# Nanobody design rounds against 5-proFAR isomerase

The target is a bacterial 5-proFAR isomerase, and the binder is a nanobody.

Target sequence: MEFRPCIDIHNGKVKQIVGGSLKDAGDQATENFVAEQDAAYFAKLYQKEGIKGGHIILLNPVSSEYYKATREQAEHALRAYPGGLQIGGGVTAENAKEFLDAGASHVIVTSYVFRDGKINYDNLKRLKAAVGREHLVLDLSCRKKEDTYYIVTDRWQKFTDEEVSTVLLDELSSYCDEFLIHAVDVEGKAKGIEKELVKMLGEWGKIPVTYAGGVGSFEDLLELKKLGNNRLNVTIGSALDLFGGPMAYDKVLQYMKKE

Starting nanobody, numbered sequentially along the chain: QVQLQESGGGLVQAGGSLRLSCAASGQLSSVKAMGWFRQAPGKEREFVALILLKYGIKYYADSVQGRFTISRDNAETTVYLQMNSLKPEDTAVYYCAADEEFSFDFNTPYVYWGQGTQVTVSS

A model of the two together, with the target as the first chain:
Amino acid sequence: MEFRPCIDIHNGKVKQIVGGSLKDAGDQATENFVAEQDAAYFAKLYQKEGIKGGHIILLNPVSSEYYKATREQAEHALRAYPGGLQIGGGVTAENAKEFLDAGASHVIVTSYVFRDGKINYDNLKRLKAAVGREHLVLDLSCRKKEDTYYIVTDRWQKFTDEEVSTVLLDELSSYCDEFLIHAVDVEGKAKGIEKELVKMLGEWGKIPVTYAGGVGSFEDLLELKKLGNNRLNVTIGSALDLFGGPMAYDKVLQYMKKE
Amino acid sequence: QVQLQESGGGLVQAGGSLRLSCAASGQLSSVKAMGWFRQAPGKEREFVALILLKYGIKYYADSVQGRFTISRDNAETTVYLQMNSLKPEDTAVYYCAADEEFSFDFNTPYVYWGQGTQVTVSS
């Protein structure tokens, strides 16, 4: 299990956003905290510890008047840690290479590869052709509806018809190097992990999977390791002390080295 | 135990500035964060600004970002809130807080509160 930290950028600032509270209309989000430090500060902090595979998320749509400022923050962070970070938010086949040229190890794709609630394989193939599978991460953020985890898009506001299942993971694994799985219903709440989702992801385990959502304690990390068969990487967001939570960054690093 | 003593509140016109101070004393080695919260009449206490003492990382509520600055006197354990471009909606009792647990959940027993200082912004 590897620790995969995050840097969320909204309106040109590093922020912590409560999961499921984003709105697609305009550049309004309910955020908890706005950091004074820029994205490059956090990138350098992660580089100091040799942490790879963390991710930057651009939380403004490309059409936003704030997109330029948000992207400039992200590009500074990418240059501060070349090859160390992944980047997502508004990625398409047309712009993906720009992020890699700026220093990203991978681009993270969500909405571009969905159309009418289904996977858009044409766009997925275009993106794979543009940058290669070794530079792609598919973000399969999901919410539980009845007993099934469905992929959600449009900043977690819209259900698709696609279920996060071993069949879908097998199908998509030839197109990407890694899956990023946000458990949206528990994201930013530090109230425990999505246990059934974690079990399924750990049983599958064919390419790297990073799990995000609900980790608020070291007990949650132990449970993630056990239920995930030690095959899942983890993103810790608002629970991390760097973002004002109770989990000490130094202790998380120690836990990952020991285990 | 940690004791917090606030000062610097008062009456100021809109567009004006004010500086709050919070002197901390007691068993400070366990304190990991210090900050400011405010409560307007009939409203819930809300976050204003916070500094993480180990890393020096500073956070602001969106409503005060760019107008307020939190800082610390390293020679003494005093935390300041510089409030610029004040608005009538900034009128509240401002509380200093110290936190041993690196949490923004200030309902735990590891959070210490000052008595509060009144800030009133007239139009």

None of these nanobodies has been made or tested: the structures are computed models, and every effect on binding is a prediction.

## 1. F102->N

The first replacement is in CDR3, where the binder's F102 lies only loosely against a target loop, near D241, G244, G245 and P246. Asparagine is smaller and polar, so it gives up the aromatic ring.

Log entry for F102->N: binder likely tighter than the parent sequence. It becomes the new parent.

In the model, N102 forms a backbone-to-backbone hydrogen bond with the target's G245. The phenylalanine had little to hold on to here, so a small polar residue probably suits this loop better than a large greasy one.

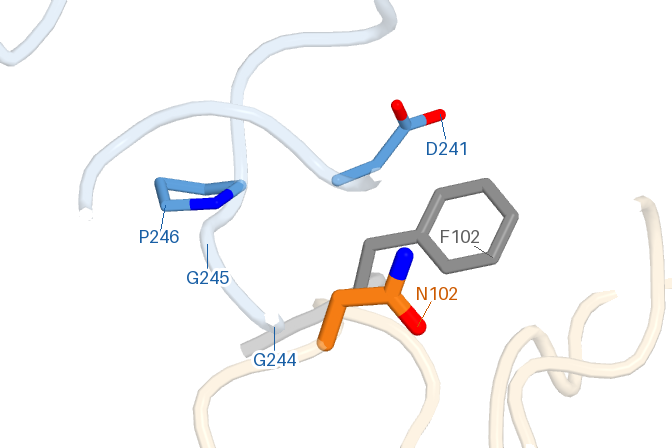
Close-up of F102->N, with target residues D241, G244, G245 and P246; the old side chain is gray, the new one orange and the target blue. Here and below, any dashes link polar atoms that lie close in one sampled model; the text counts only contacts that most of the models share.

## 2. L50->Y

L50 is at the start of CDR2, where its side chain rests against F33 on a target strand. The replacement is tyrosine, which is larger and carries a hydroxyl group.

L50->Y is evaluated for its effect on binding to the target, and the predicted call is unfavorable. The parent sequence stays as it was.

Y50 makes no lasting contact with the target. Two hydrogen bonds elsewhere also disappear from the model, one from Y55 to D250 and one from D62 to N32. The bulkier ring probably can't take over leucine's place against F33.

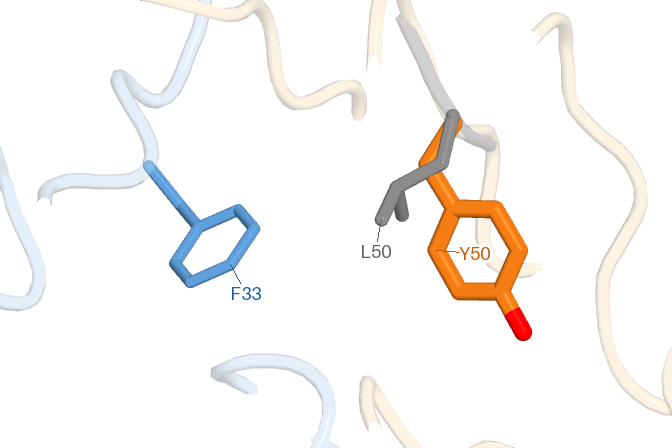
Close-up of L50->Y, with target residue F33.

## 3. S103->R and V111->S

This round makes two replacements in CDR3. S103 shares a backbone-to-backbone hydrogen bond with the target's G244, while V111 doesn't touch the target. Arginine brings length and positive charge to position 103, and serine makes position 111 smaller and more polar.

The S103->R, V111->S variant shows improved predicted binding to the target, and both replacements are carried forward.

The direct contacts don't explain this. R103 only grazes G244, and S111 is as far from the target as the valine was. The gains are at neighboring residues: N102 now lies against D241 and G244, and F106 reaches F33. Y55 loses its hydrogen bond to D250. Since the replacements came together, neither can be credited alone.

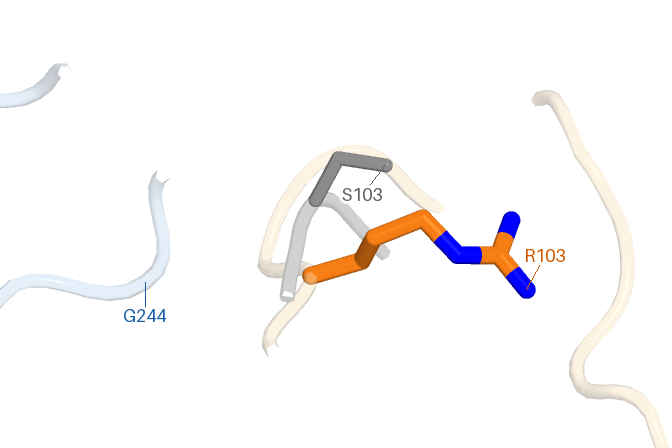
Close-up of S103->R, with target residue G244.

## 4. A33->V

A33 is in CDR1 and has no lasting contact with the target. Valine is a slightly larger hydrophobic residue.

For the A33->V variant, we'd expect binding to be stronger than the parent sequence's. Valine is kept.

V33 doesn't touch the target either, so any benefit must be indirect. In the new model, Y55 leaves Y249 and settles on D241, with a hydrogen bond to it, while N102 keeps D241 but loses G244. The extra bulk may steady the binder's own packing, though the contacts can't confirm it.

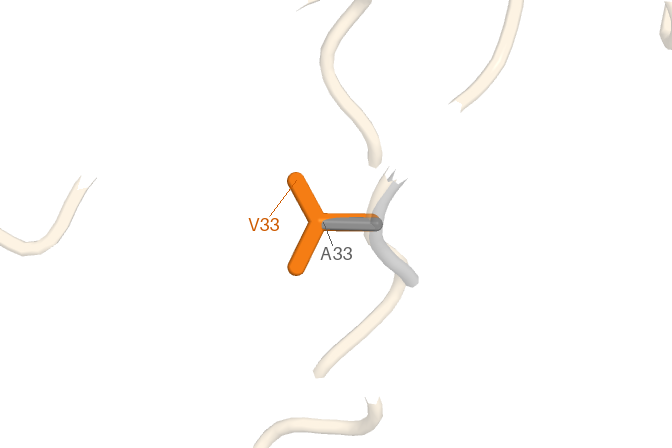
Close-up of A33->V, with no target residue close enough to be drawn.

## 5. I57->S

I57, in CDR2, presses its hydrophobic side chain against the target's Q37, Y41 and F42. Serine is much smaller and polar.

Variant I57->S: predicted target affinity is far lower than the parent sequence's. Isoleucine stays.

The model no longer places the binder reliably, so there are no new contacts to read. A likely reason is that serine is too small and too polar to replace isoleucine's hydrophobic contact with the two aromatic residues.

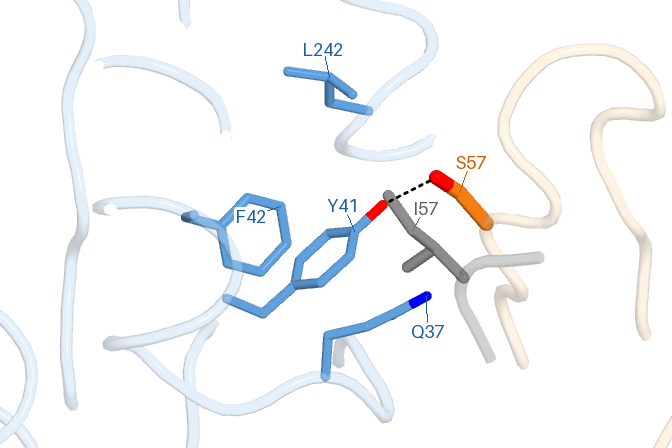
Close-up of I57->S, with target residues Q37, Y41, F42 and L242.

## 6. N102->R and N107->F

Both replacements are in CDR3. N102, which arrived in round 1, now lies against D241, and N107 has no lasting target contact. Arginine puts a long, positively charged side chain near an acidic residue, and phenylalanine adds an aromatic ring at 107.

Introducing N102->R together with N107->F is predicted to lower binding to the target. The parent sequence is unchanged.

R102 lies against G244 instead of D241, so the opposite charges don't end up paired. F107 still touches nothing on the target. R103 gains a backbone-to-backbone hydrogen bond with G244, while F104 loses its own. The pair doesn't show which replacement does the harm.

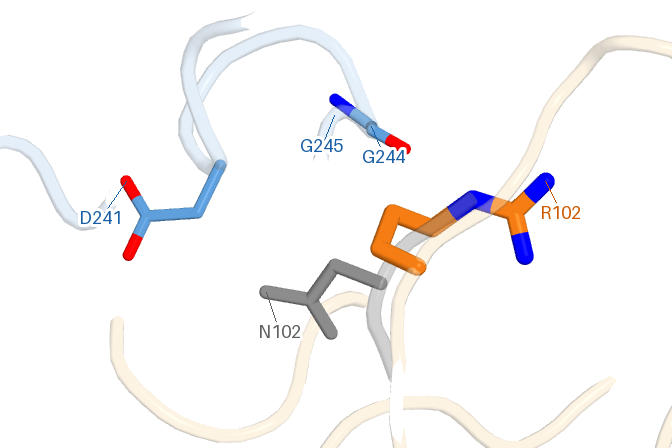
Close-up of N102->R, with target residues D241, G244 and G245.

## 7. L52->I and N107->E

L52, in CDR2, lies against the target's L242. N107, in CDR3, has no lasting target contact. Isoleucine keeps position 52 hydrophobic but changes its shape, and glutamate brings negative charge to position 107.

Log entry for L52->I, N107->E: binder likely on par with the parent sequence, which is kept.

I52 has only light contact with D241, L242, F243 and G244, and E107 has none. I57 picks up contact with L242, which may make up for the weaker hold at position 52. N102 trades D241 for G244, and R103 gains a backbone-to-backbone hydrogen bond with G244.

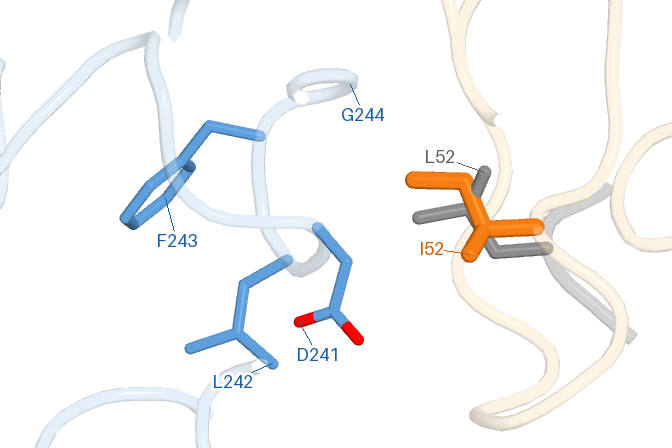
Close-up of L52->I, with target residues D241, L242, F243 and G244.

## 8. D105->Q

D105 is in CDR3, between two phenylalanines that do touch the target, but it has no lasting contact of its own. Glutamine removes the negative charge and is slightly longer.

D105->Q is evaluated for its effect on binding to the target, and the predicted call is neutral. Aspartate stays.

Q105 makes no lasting contact either, and the neighboring F106 loses its hold on F33. Since the prediction barely moves, neither the charge at 105 nor that one contact of F106 seems critical.

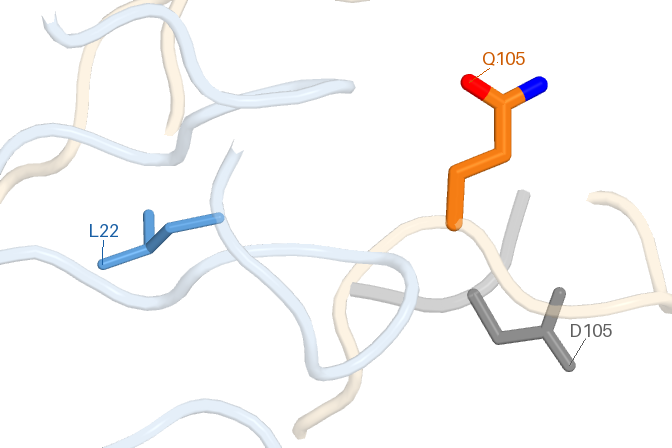
Close-up of D105->Q, with target residue L22.

## 9. Y110->W

Y110 is near the end of CDR3, away from the target. Tryptophan is also aromatic, but larger.

The Y110->W variant shows unchanged predicted binding to the target, and the parent sequence stays.

W110 doesn't reach the target. The only change at the interface is that N102 also touches G244. Swapping one aromatic residue for another away from the interface probably leaves the binding surface much as it was.

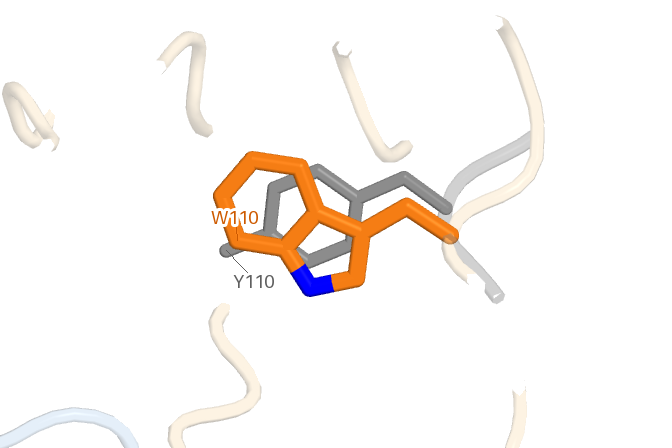
Close-up of Y110->W, with no target residue close enough to be drawn.

## 10. L52->F and R103->K

L52 rests on L242, and R103 lightly touches G244. Phenylalanine is bulkier and aromatic, while lysine keeps the positive charge of arginine.

For the L52->F, R103->K variant, we'd expect binding to be weaker than the parent sequence's. Neither replacement is kept.

F52 spreads over L242, F243 and G244, and K103 still only grazes G244. Meanwhile, Y55 loses its contact and hydrogen bond with D241, and F104 loses its backbone-to-backbone hydrogen bond with G244. The larger ring may crowd its neighbors, but the lysine came with it, so the cause isn't settled.

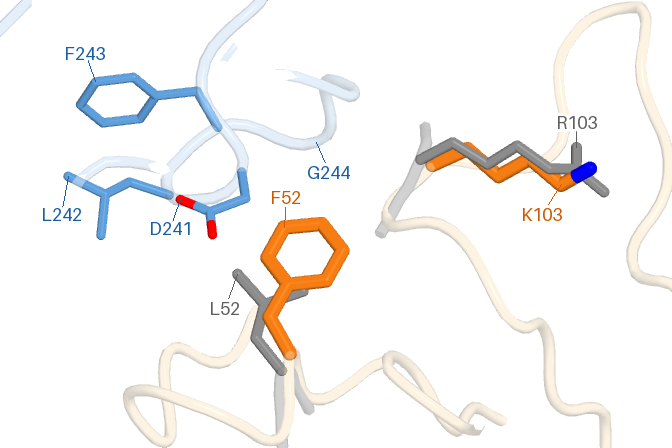
Close-up of L52->F and R103->K, with target residues D241, L242, F243 and G244.

## 11. I57->P and F104->Y

I57 lies against Q37, Y41 and F42. F104, in CDR3, touches Q16, F33, F243 and G244 and shares a backbone-to-backbone hydrogen bond with G244. Proline is rigid, and tyrosine adds a hydroxyl group to the aromatic ring.

Variant I57->P, F104->Y: predicted target affinity is far lower than the parent sequence's. Both original residues stay.

The model gives no dependable placement for this variant. Serine at position 57 had a similarly severe effect on its own, so the loss of isoleucine is a plausible cause. The part played by tyrosine at 104 remains unknown.

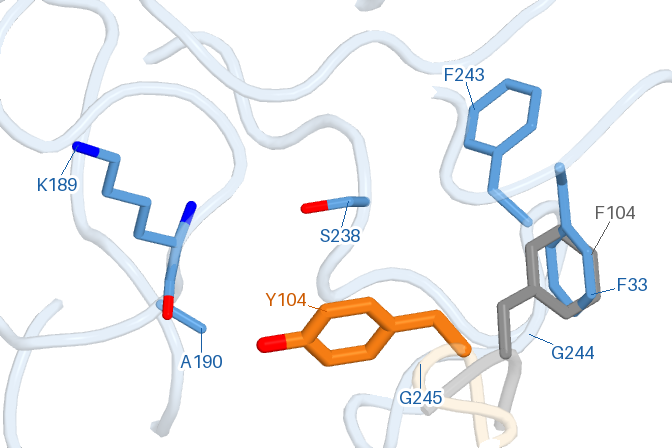
Close-up of F104->Y, with target residues F33, K189, A190, S238, F243, G244 and G245.

## 12. V31->I

V31 is in CDR1 and has no lasting contact with the target. Isoleucine is hydrophobic too, and slightly larger.

Introducing V31->I is expected to leave binding to the target intact. Valine stays in the parent sequence.

I31 doesn't touch the target, and no other contact changes. Such a small increase in size, away from the interface, probably gives the target nothing new to respond to.

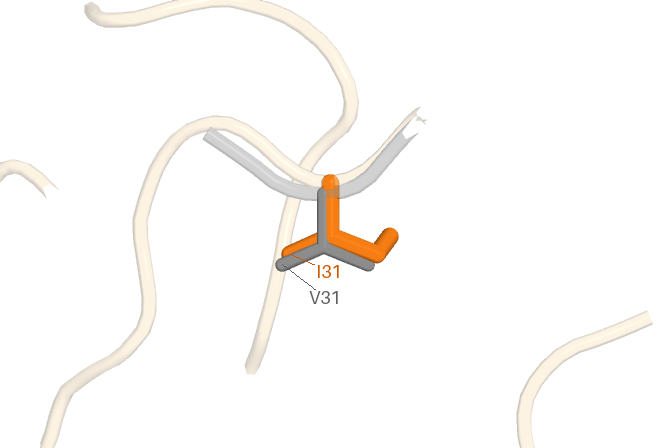
Close-up of V31->I, with no target residue close enough to be drawn.

## 13. Y55->E

Y55, in CDR2, lies against D241 and L242 and forms a hydrogen bond to D241. Glutamate replaces its aromatic ring with a negatively charged side chain.

Log entry for Y55->E: binder likely much looser than the parent sequence, which is kept.

The binder's position can no longer be modeled with any certainty. A negative charge close to the target's D241 and D250 would be expected to repel them, and the aromatic contact with L242 is lost as well.

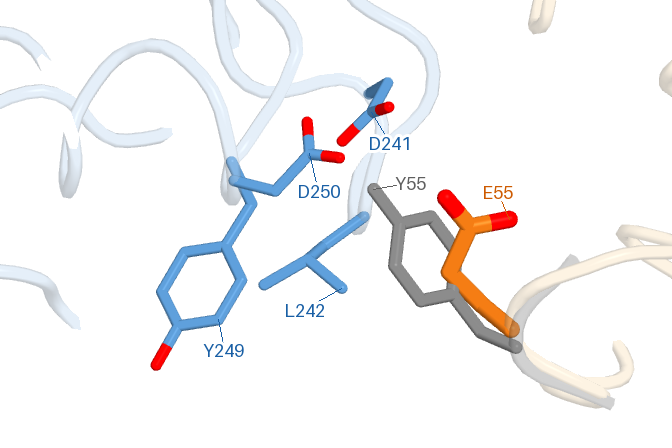
Close-up of Y55->E laid onto the earlier design's pose, with target residues D241, L242, Y249 and D250.

## 14. Y55->H

The same tyrosine, with its contacts to D241 and L242, is now replaced by histidine, a smaller aromatic residue that can also form hydrogen bonds.

Y55->H is evaluated for its effect on binding to the target, and the predicted call is neutral. Tyrosine stays.

H55 keeps the contacts with D241 and L242 and the hydrogen bond to D241. Nearby, L52 gains G244 and I57 gains L242, while N102 trades D241 for G244 and F104 loses its backbone-to-backbone hydrogen bond with G244. Histidine probably works because it is still aromatic and polar.

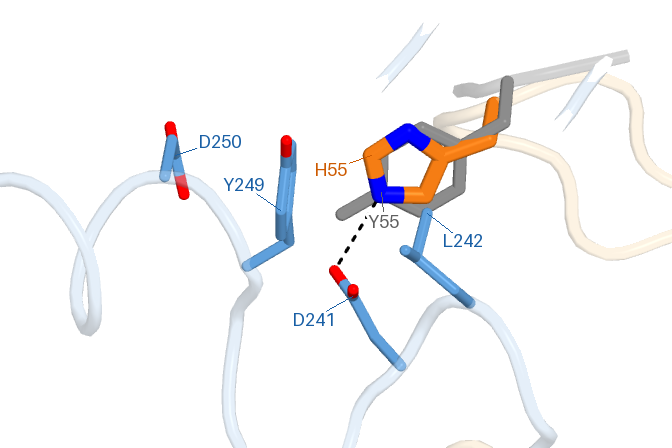
Close-up of Y55->H, with target residues D241, L242, Y249 and D250.

## Final design

The best design is the parent sequence left after round 4, which carries A33->V, F102->N, S103->R and V111->S. It is predicted to bind far better than the starting nanobody.

Final sequence: QVQLQESGGGLVQAGGSLRLSCAASGQLSSVKVMGWFRQAPGKEREFVALILLKYGIKYYADSVQGRFTISRDNAETTVYLQMNSLKPEDTAVYYCAADEENRFDFNTPYSYWGQGTQVTVSS

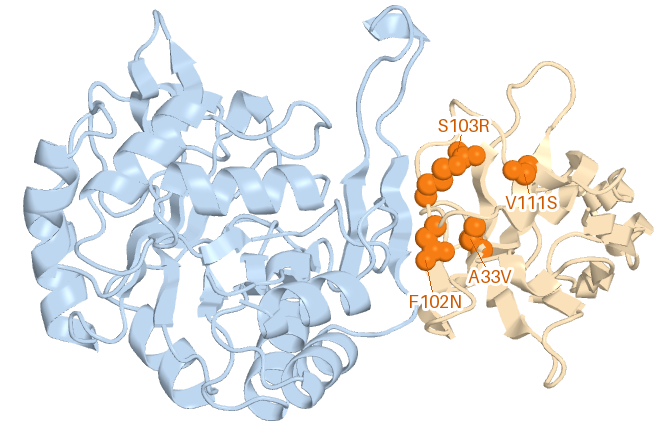
The whole final complex, with the target in pale blue, the binder in pale orange and the side chains that differ from the start as orange spheres.

## What this target wants from a binder

The predictions favor a hydrophobic residue at position 57, set against Q37, Y41 and F42. Isoleucine fits, serine is far worse, and proline fails in a pair that leaves its own share uncertain. Position 50 favors leucine against F33 over tyrosine.

At position 55, next to D241 and L242, the predictions favor an aromatic residue that can form hydrogen bonds. Tyrosine and histidine are about equal, and the negative charge of glutamate is to be avoided. Position 52 suits leucine against L242. Isoleucine seems tolerable and phenylalanine doubtful, but each was tried only alongside another replacement.

In CDR3, asparagine is favored over phenylalanine at position 102, near D241 and G245. Arginine there did worse, though only in a pair. F104 fills a spot among Q16, F33, F243 and G244, and whether tyrosine could do the same is unresolved.

Some contacts last from start to finish without being tested by replacement: K54 with D250, K58 with E36 and D62 with K15, each a pair of opposite charges. Y59 and Y60 also hold on to the target throughout. Keeping all of these is the cautious choice.

Away from the interface, changes at 31, 105 and 110 barely matter in the predictions, yet A33->V helps without touching the target. Residues out of contact are therefore still worth exploring, with less certainty about why they work.